Q: The target is methenyltetrahydrofolate cyclohydrolase from unclassified Bacillota: MIKDMTLDMYCELLASDEPTIGGGTAAAITGAMAASLVMMVANLSIGKKKYLEHEPVFQDVLGKMRDIQQLLLDKADEDKASFEAVMQAFRLPKSNPDEILDRNAAIEDATKTATLVPLSVAMWAIEVVKSAILVIEYGNINARSDGLVGAQLASTCFISAIYNVRTNLITISDQDFVSEINEKVTTAISQMNVFESMWKKFTG

The starting design is a 75-residue minibinder: GKKSSSELAAEFRKNLEELLAKYLETHNYSEEKKKKLREYFAEALDFLSDMLFPGKPSEKQFEGLVDWILEQVKQ

Co-folded model of the target and the binder:
């Protein structure tokens, strides 16, 4: 489990030639750290006289971000496993036409599954940015910089995951699948651009 | 009394719509451009619809949304 590694071990593997631990796992972990920073700001705001009128917002953020933090940690392993499945499909026999057809179908099926992992990571990153906007505006002013770091990390997680979705789509022949995913990506990018406009004004 | 999440979202949306109306009254845009600005603004509000905003939007939140909208109209 990647989430059970020390940071030193993970970074060493990420920097190595290990093909199953790469940018997709890093994007998911980045998103989990973003969720953690948003939770930090909420935790520093709860119970404070100055922020009492917004406590329902911070409690909602805590509940949502705890779940998303754990989901994104699990997505790192899911990303690794989906890449392993694609690699295994490429190793299937190709000595005759029937084997080639079966191999190509297996590669496409595995690549479709591998596409859904970063798509899910991108969608969770949107939810992290939405919560970041709330804690940046209404939360503890002394922790606002941590909220801004959280928003930036979630935005980085998002766009990194979108690059992985697009890379996987290049080789998929099922045009109904490609069209469905591209539509979700287009909507997600529009959403994220709106949300970024709302927190980027605080970076002055 | 306490407001539900849907009531807070409706209040935030109404306050943003009022800010946009005032913004358009004070800026010299063509009626065609105003129509496009309202359309993109409605799209942005739909993306915000499930967020739990407590009260009126801040000046920075509104400015950010306007910047996004103006960028969309240029394209």
């Amino acid at each position: 489990m990647i989430k059970d590694m020390t940071l030193d071990m993970y970074c060493e593997l990420l920097a190595s030639d290990e093909p199953t631990i790469g940018g997709g796992t890093a994007a998911a972990i980045t998103g989990a750290m973003a969720a953690s920073l948003v939770m930090m700001v909420a935790n520093l705001s709860i119970g404070k006289k100055k922020y009492l009128e917004h406590e329902p917002v911070f409690q909602d953020v805590l509940g949502k971000m705890r779940d998303i933090q754990q989901l994104l940690l699990d997505k790192a392993d899911e990303d690794k496993a989906s890449f392993e499945a694609v690699m295994q499909a490429f190793r299937l026999p190709k000595s005759n036409p029937d084997e080639i057809l079966d191999r190509n179908a297996a590669i496409e099926d595995a690549t479709k599954t591998a596409t859904l992992v970063p798509l899910s990571v991108a969608m969770w990153a949107i939810e992290v940015v939405k919560s970041a906007i709330l804690v940046i505006e209404y939360g503890n002013i002394n922790a606002r910089s941590d909220g801004l770091v959280g928003a930036q990390l979630a935005s980085t997680c998002f766009i990194s995951a979108i690059y992985n979705v697009r890379t996987n789509l290049i080789t998929i022949s099922d045009q109904d699948f490609v069209s469905e995913i591209n539509e979700k990506v287009t909507t997600a990018i529009s959403q994220m651009n709106v949300f970024e406009s709302m927190w980027k004004k605080f970076t002055g | 009394g306490k407001k539900s999440s849907s009531e807070l979202a409706a209040e935030f949306r109404k306050n943003l719509e009022e800010l946009l109306a005032k913004y358009l009254e004070t800026h010299n845009y063509s009626e065609e451009k105003k129509k496009k600005l309202r359309e993109y603004f409605a799209e942005a509000l739909d993306f915000l619809s499930d967020m739990l905003f407590p009260g009126k939007p801040s000046e920075k939140q509104f400015e950010g949304l306007v910047d996004w909208i103006l960028e969309q109209v240029k394209q």

What does the site look like?

A: The structures and binding effects here are all evaluated in silico, not measured. The target offers a mostly helical surface with a hydrophobic patch, I133, L134, V194, F195 and M198, bordered by the charges of K130, E137 and K201. The binder covers it with helix 2, helix 3 and the loop between them. Each mutant is compared with the parent, the best design so far.

Q: What comes of L to F at position 48, P to I at 54 and L to A at 65?

A: A large predicted loss. In the parent, L48 and L65 both meet target M198, while loop residue P54 rests against target H54, V57 and Y138. The mutant cannot be placed reliably, and no single substitution can be blamed.

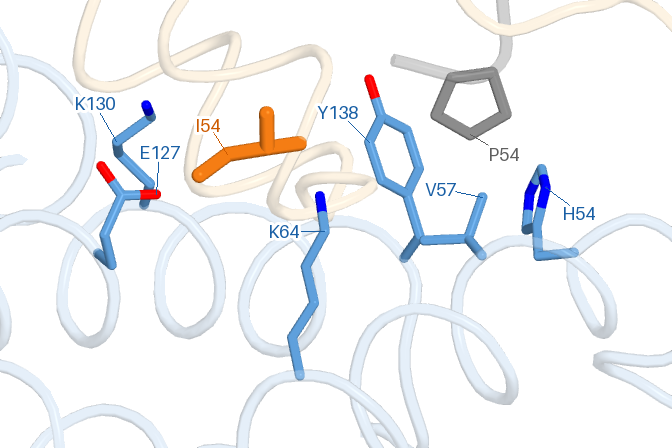
P to I at position 54, overlaid on the parent's pose near target H54, V57 and Y138, with the old side chain gray, the new one orange and target residues blue. Here and below, any dashes link polar atoms that lie close in one sampled model; the discussion ignores those that don't recur across predictions.

Q: And M to L at position 51 alone?

A: It ranks far worse. The parent's M51 reaches from the loop to target K130, I133 and L134. Leucine is also hydrophobic, so its shorter, branched shape may be the problem, though there is no dependable pose to confirm that.

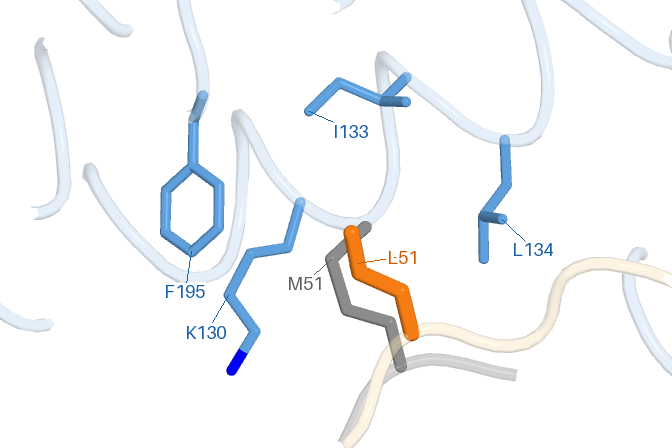
M to L at position 51, beside target K130, I133 and L134.

Q: What about E to D at position 43, F to W at 47 and K to I at 56?

A: This mutant underperforms in silico. Binder E43 and K56 only graze the target, whereas F47 in helix 2 sits among target S190, Q191, V194 and F195. Tryptophan may be too bulky there, but its effect is not isolated and its placement is uncertain.

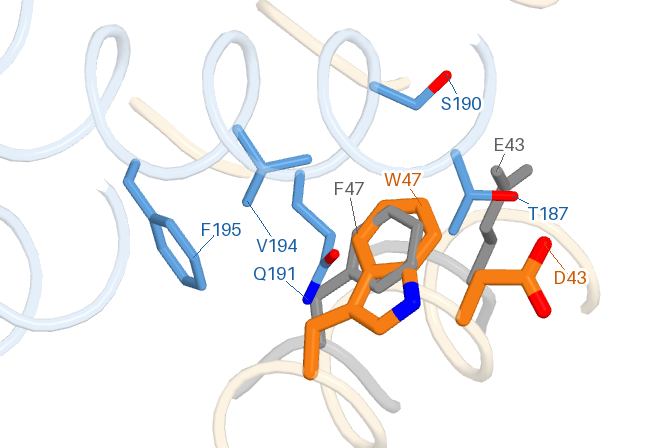
F to W at position 47 and E to D at 43, near target S190, Q191, V194 and F195.

Q: F to V at position 12, D to E at 50 and K to L at 60?

A: Together they make a far poorer predicted binder, with no clear pose. The parent's D50 forms a salt bridge with target K130, and its K60 lies against target K201 and F202. Binder F12, in helix 1, has no steady target contact but might support the fold.

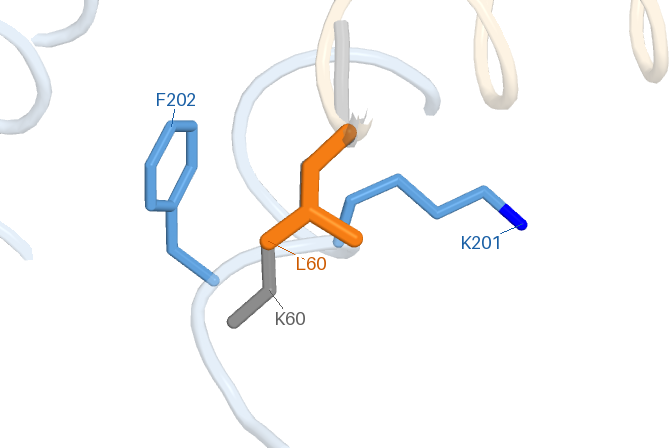
K to L at position 60, beside target K201 and F202.

Q: How does W to D at position 68 fare?

A: It is predicted to bind far worse. The parent's W68, in helix 3, covers target N193 and V194. The new contacts are unresolved, but a small, charged aspartate is probably a poor partner for valine.

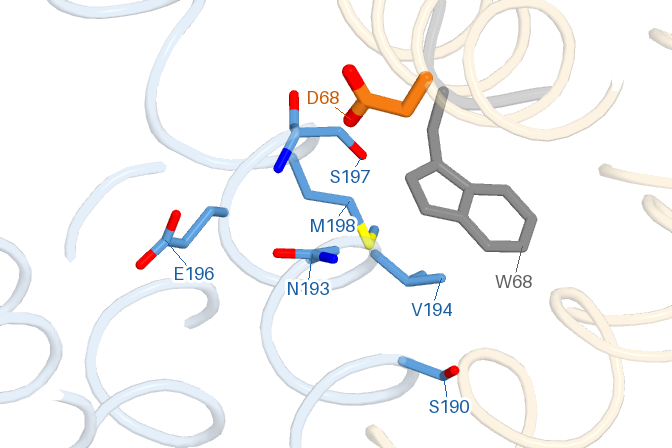
W to D at position 68, overlaid on the parent's pose near target N193 and V194.

Q: What about M to F at position 51, E to L at 63 and D to N at 67?

A: The mutant ranks far worse and cannot be positioned with confidence. A rigid ring replaces the binder's flexible M51, and asparagine lacks the charge that pairs its D67 with target K201, which its E63 only brushes. Shape or charge could be responsible.

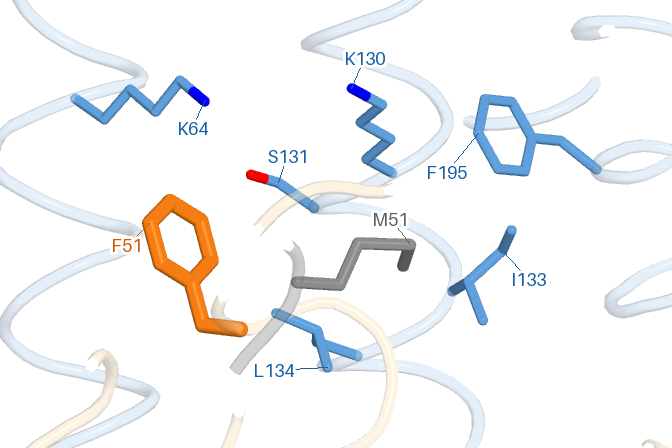
M to F at position 51, near target K130, I133 and L134.

Q: And S to K at position 58, K to D at 60, E to Y at 63 and W to L at 68?

A: They underperform by a wide margin in silico. The binder gives up S58, which hydrogen-bonds to target E137, along with the side chains covering target F202 and N193. Without a trustworthy pose, the cause stays open.

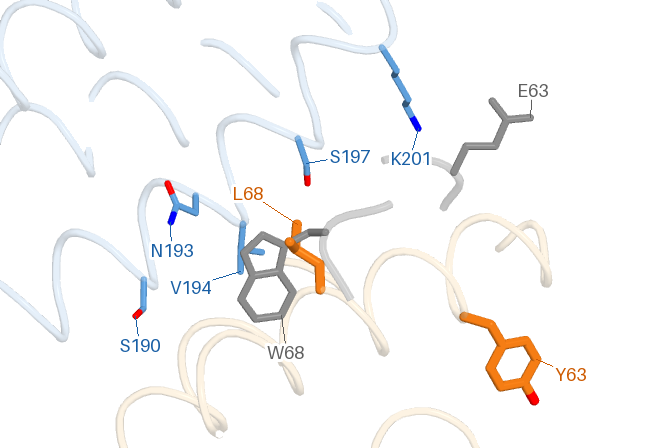
W to L at position 68 and E to Y at 63, near target N193, V194 and K201.

Q: A to L at position 44, P to I at 54 and D to N at 67?

A: The predicted loss is large. The parent's small A44 sits against target V194, where leucine may crowd. Replacing proline could also loosen the loop, and asparagine cannot keep the salt bridge to target K201. The mutant's own contacts are uncertain.

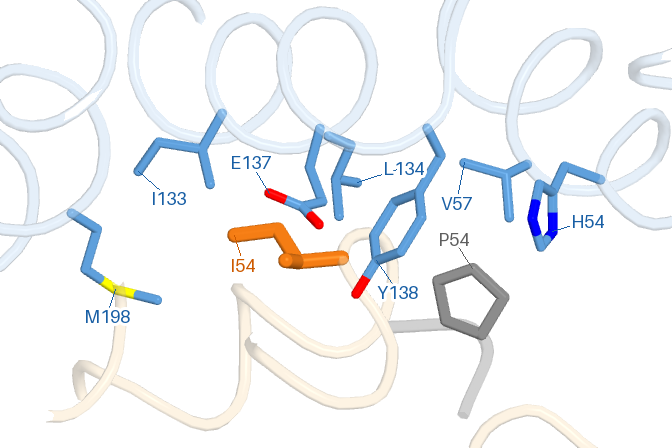
P to I at position 54, overlaid on the parent's pose near target H54, V57 and Y138.

Q: How does W to Y at position 68 fare?

A: It ranks far better and becomes the parent. Tyrosine covers target N193 and V194 as tryptophan does. Elsewhere, binder L48 gains contact with target V194, and binder G64 loses its backbone hydrogen bond to target S197. The smaller ring may let the helices seat better, though the contacts hardly explain so large a change.

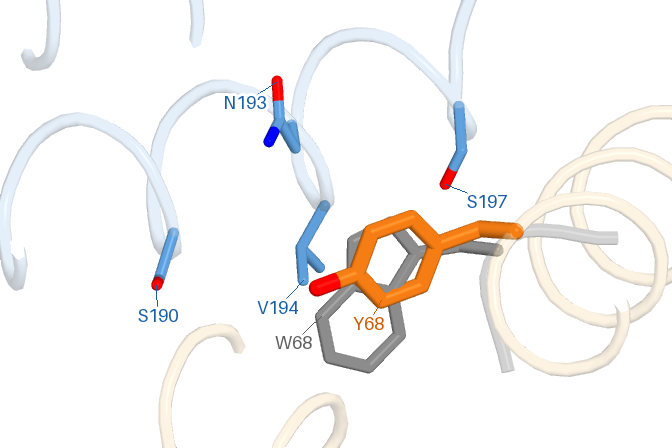
W to Y at position 68, beside target N193, V194 and S197.

Q: What about K to I at position 56, L to I at 65, D to L at 67 and Y to F at 68?

A: That is a far poorer predicted binder, with no reliable placement. It drops the hydroxyl of binder Y68 and the charge facing target K201, and reshapes a side chain that meets target M198. The parent's K56 has a backbone hydrogen bond with target Y138. Any of these substitutions could matter.

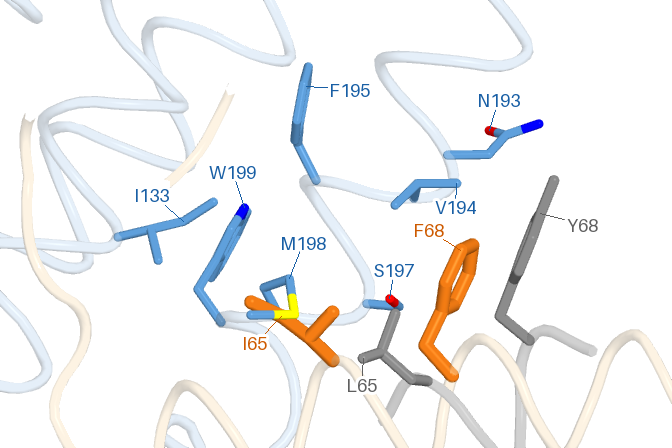
Y to F at position 68 and L to I at 65, overlaid on the parent's pose near target N193, V194 and M198.

Q: L to A at position 16, E to K at 43 and F to Y at 47?

A: This mutant outperforms the parent in silico, and all three substitutions carry forward. Positions 16 and 43 have no steady target contact before or after. Binder Y47 keeps the ring against target S190, Q191, V194 and F195, and its hydroxyl may suit the polar pair, though it cannot take sole credit. Binder L52 and E63 gain contact with target D60 and K201 respectively, while binder P54 leaves target V57.

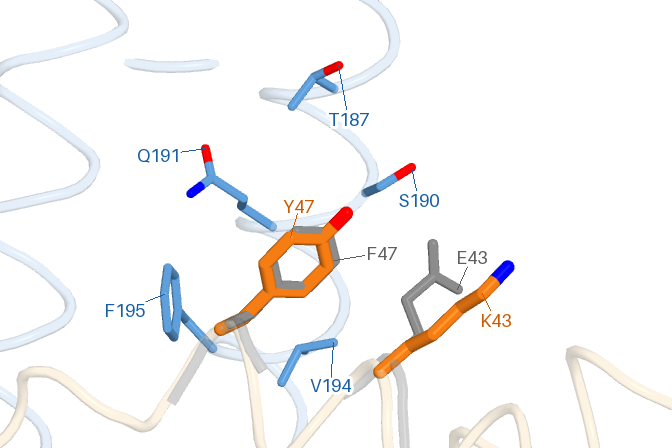
F to Y at position 47 and E to K at 43, near target S190, Q191, V194 and F195.

Q: And K to Q at position 43, L to V at 48, L to P at 52 and L to K at 70?

A: A predicted gain, making this the new parent. Binder position 52 moves from target D60 to V57 and L134, plausibly better company for a nonpolar side chain. Binder V48 keeps target F195 and M198 but not V194. The binder's Q43 skims target S190, and position 70 stays off the interface.

Binder K60 gains a hydrogen bond to the backbone of target K201, and binder Q61 gains one to target E137. Meanwhile, binder Y47 and P54 lose touch with target F195 and H54 respectively. Proline may steady the loop, but the gain belongs to the set.

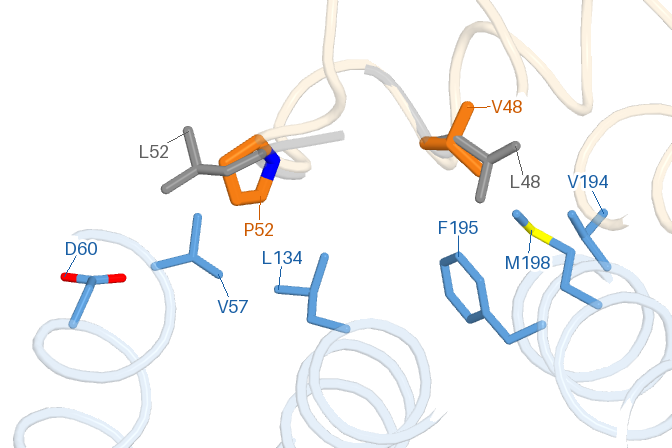
L to V at position 48 and L to P at 52, near target V57, L134, F195 and M198.

Q: What comes of M to F at position 51, S to Y at 58 and K to Y at 60?

A: The mutant is predicted to bind far worse. Aromatic rings replace the binder's M51 and its hydrogen-bonding S58 and K60, partners of target E137 and K201. They may not fit, but no convincing pose shows where.

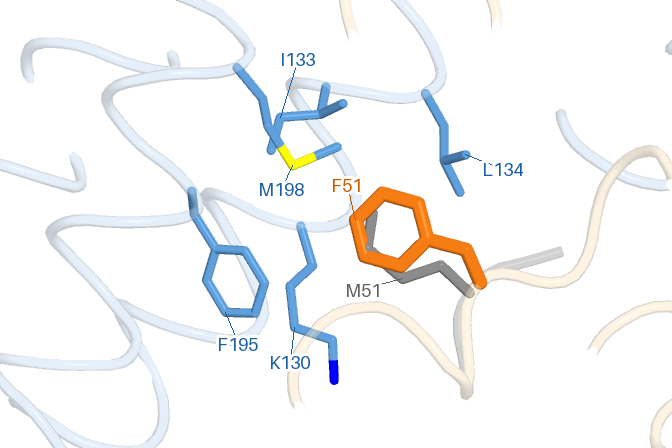
M to F at position 51, beside target K130, I133 and L134.

Q: D to G at position 50, F to S at 53, Q to R at 61 and G to S at 64?

A: It ranks far worse. Binder R61 forms a salt bridge with target E137 in place of glutamine's hydrogen bonds, and binder S64 settles against target S197, M198 and K201. However, position 50 loses its salt bridge to target K130, position 53 no longer covers target L134, Y138 and M198, and binder K60 lets go of target K201. Those losses appear to outweigh the new contacts.

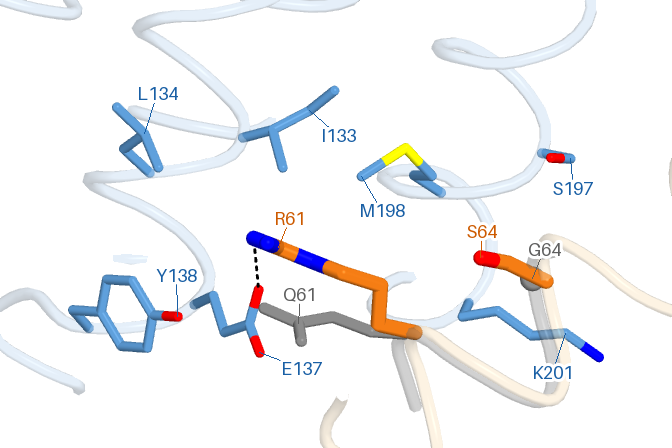
Q to R at position 61 and G to S at 64, near target E137, S197, M198 and K201.

Q: What about Q to K at position 43, Y to F at 47, Y to W at 68 and I to V at 69?

A: It underperforms in silico. Both rings keep their neighbors, but binder F47 cannot make the hydrogen bond that the parent's Y47 has with target S190. Position 43 loses a faint contact, and 69 has no steady one either way. The missing hydroxyl may contribute, as may the return to tryptophan, given the earlier single substitution at 68.

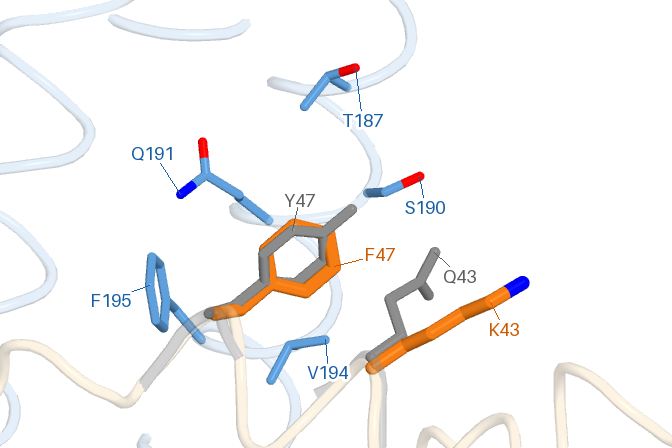
Y to F at position 47 and Q to K at 43, near target S190, Q191 and V194.

Q: And D to H at position 50, P to I at 52 and D to N at 67?

A: A large predicted loss. The salt bridges to target K130 and K201 both disappear, binder I52 only grazes target V57, D60 and L134, and binder Q61 loses its hydrogen bonds to target E137 and Y138. Renewed contact between binder P54 and target H54 seems too little to compensate.

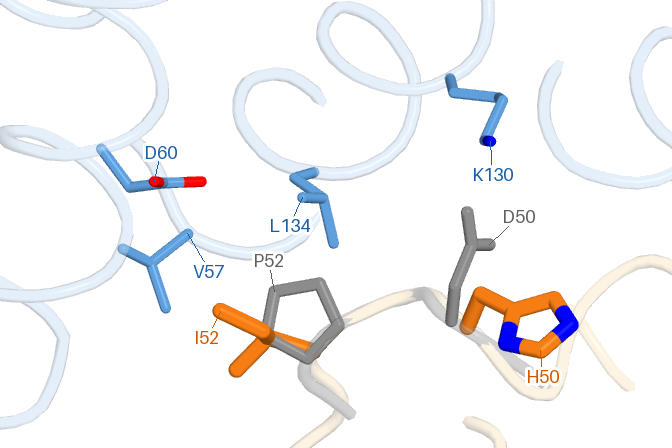
P to I at position 52 and D to H at 50, near target V57, D60, K130 and L134.

Q: Which design ranks best overall?

A: The current parent, which ranks far better than the start and has a confidently predicted interface. It carries A16, Q43, Y47, V48, P52, Y68 and K70: GKKSSSELAAEFRKNAEELLAKYLETHNYSEEKKKKLREYFAQALDYVSDMPFPGKPSEKQFEGLVDYIKEQVKQ

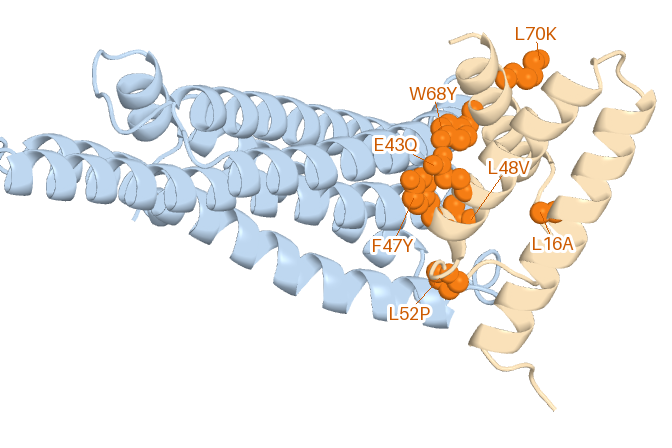
The final complex, with the target pale blue, the binder pale orange and side chains that differ from the start as orange spheres.

Q: What does this target want from a binder?

A: The predictions favor a closely fitted hydrophobic center with polar partners around it. On the binder, that means tyrosines at 47 and 68 beside target V194, with the clearest evidence for 68, and compact A44 and V48 along the same target helix. In the binder's loop, they favor flexible M51, with P52 and aromatic F53, around target L134. At the rim, binder D50 and D67 pair with target K130 and K201, binder S58 and Q61 hydrogen-bond to target E137, and binder K60 reaches the backbone of target K201.

The predictions argue most directly against leucine at 51 and aspartate at 68. Less firmly, since those substitutions come in groups, they disfavor phenylalanine at 51, removing the ring at 53, replacing K60, and losing the negative charge at 50 or 67.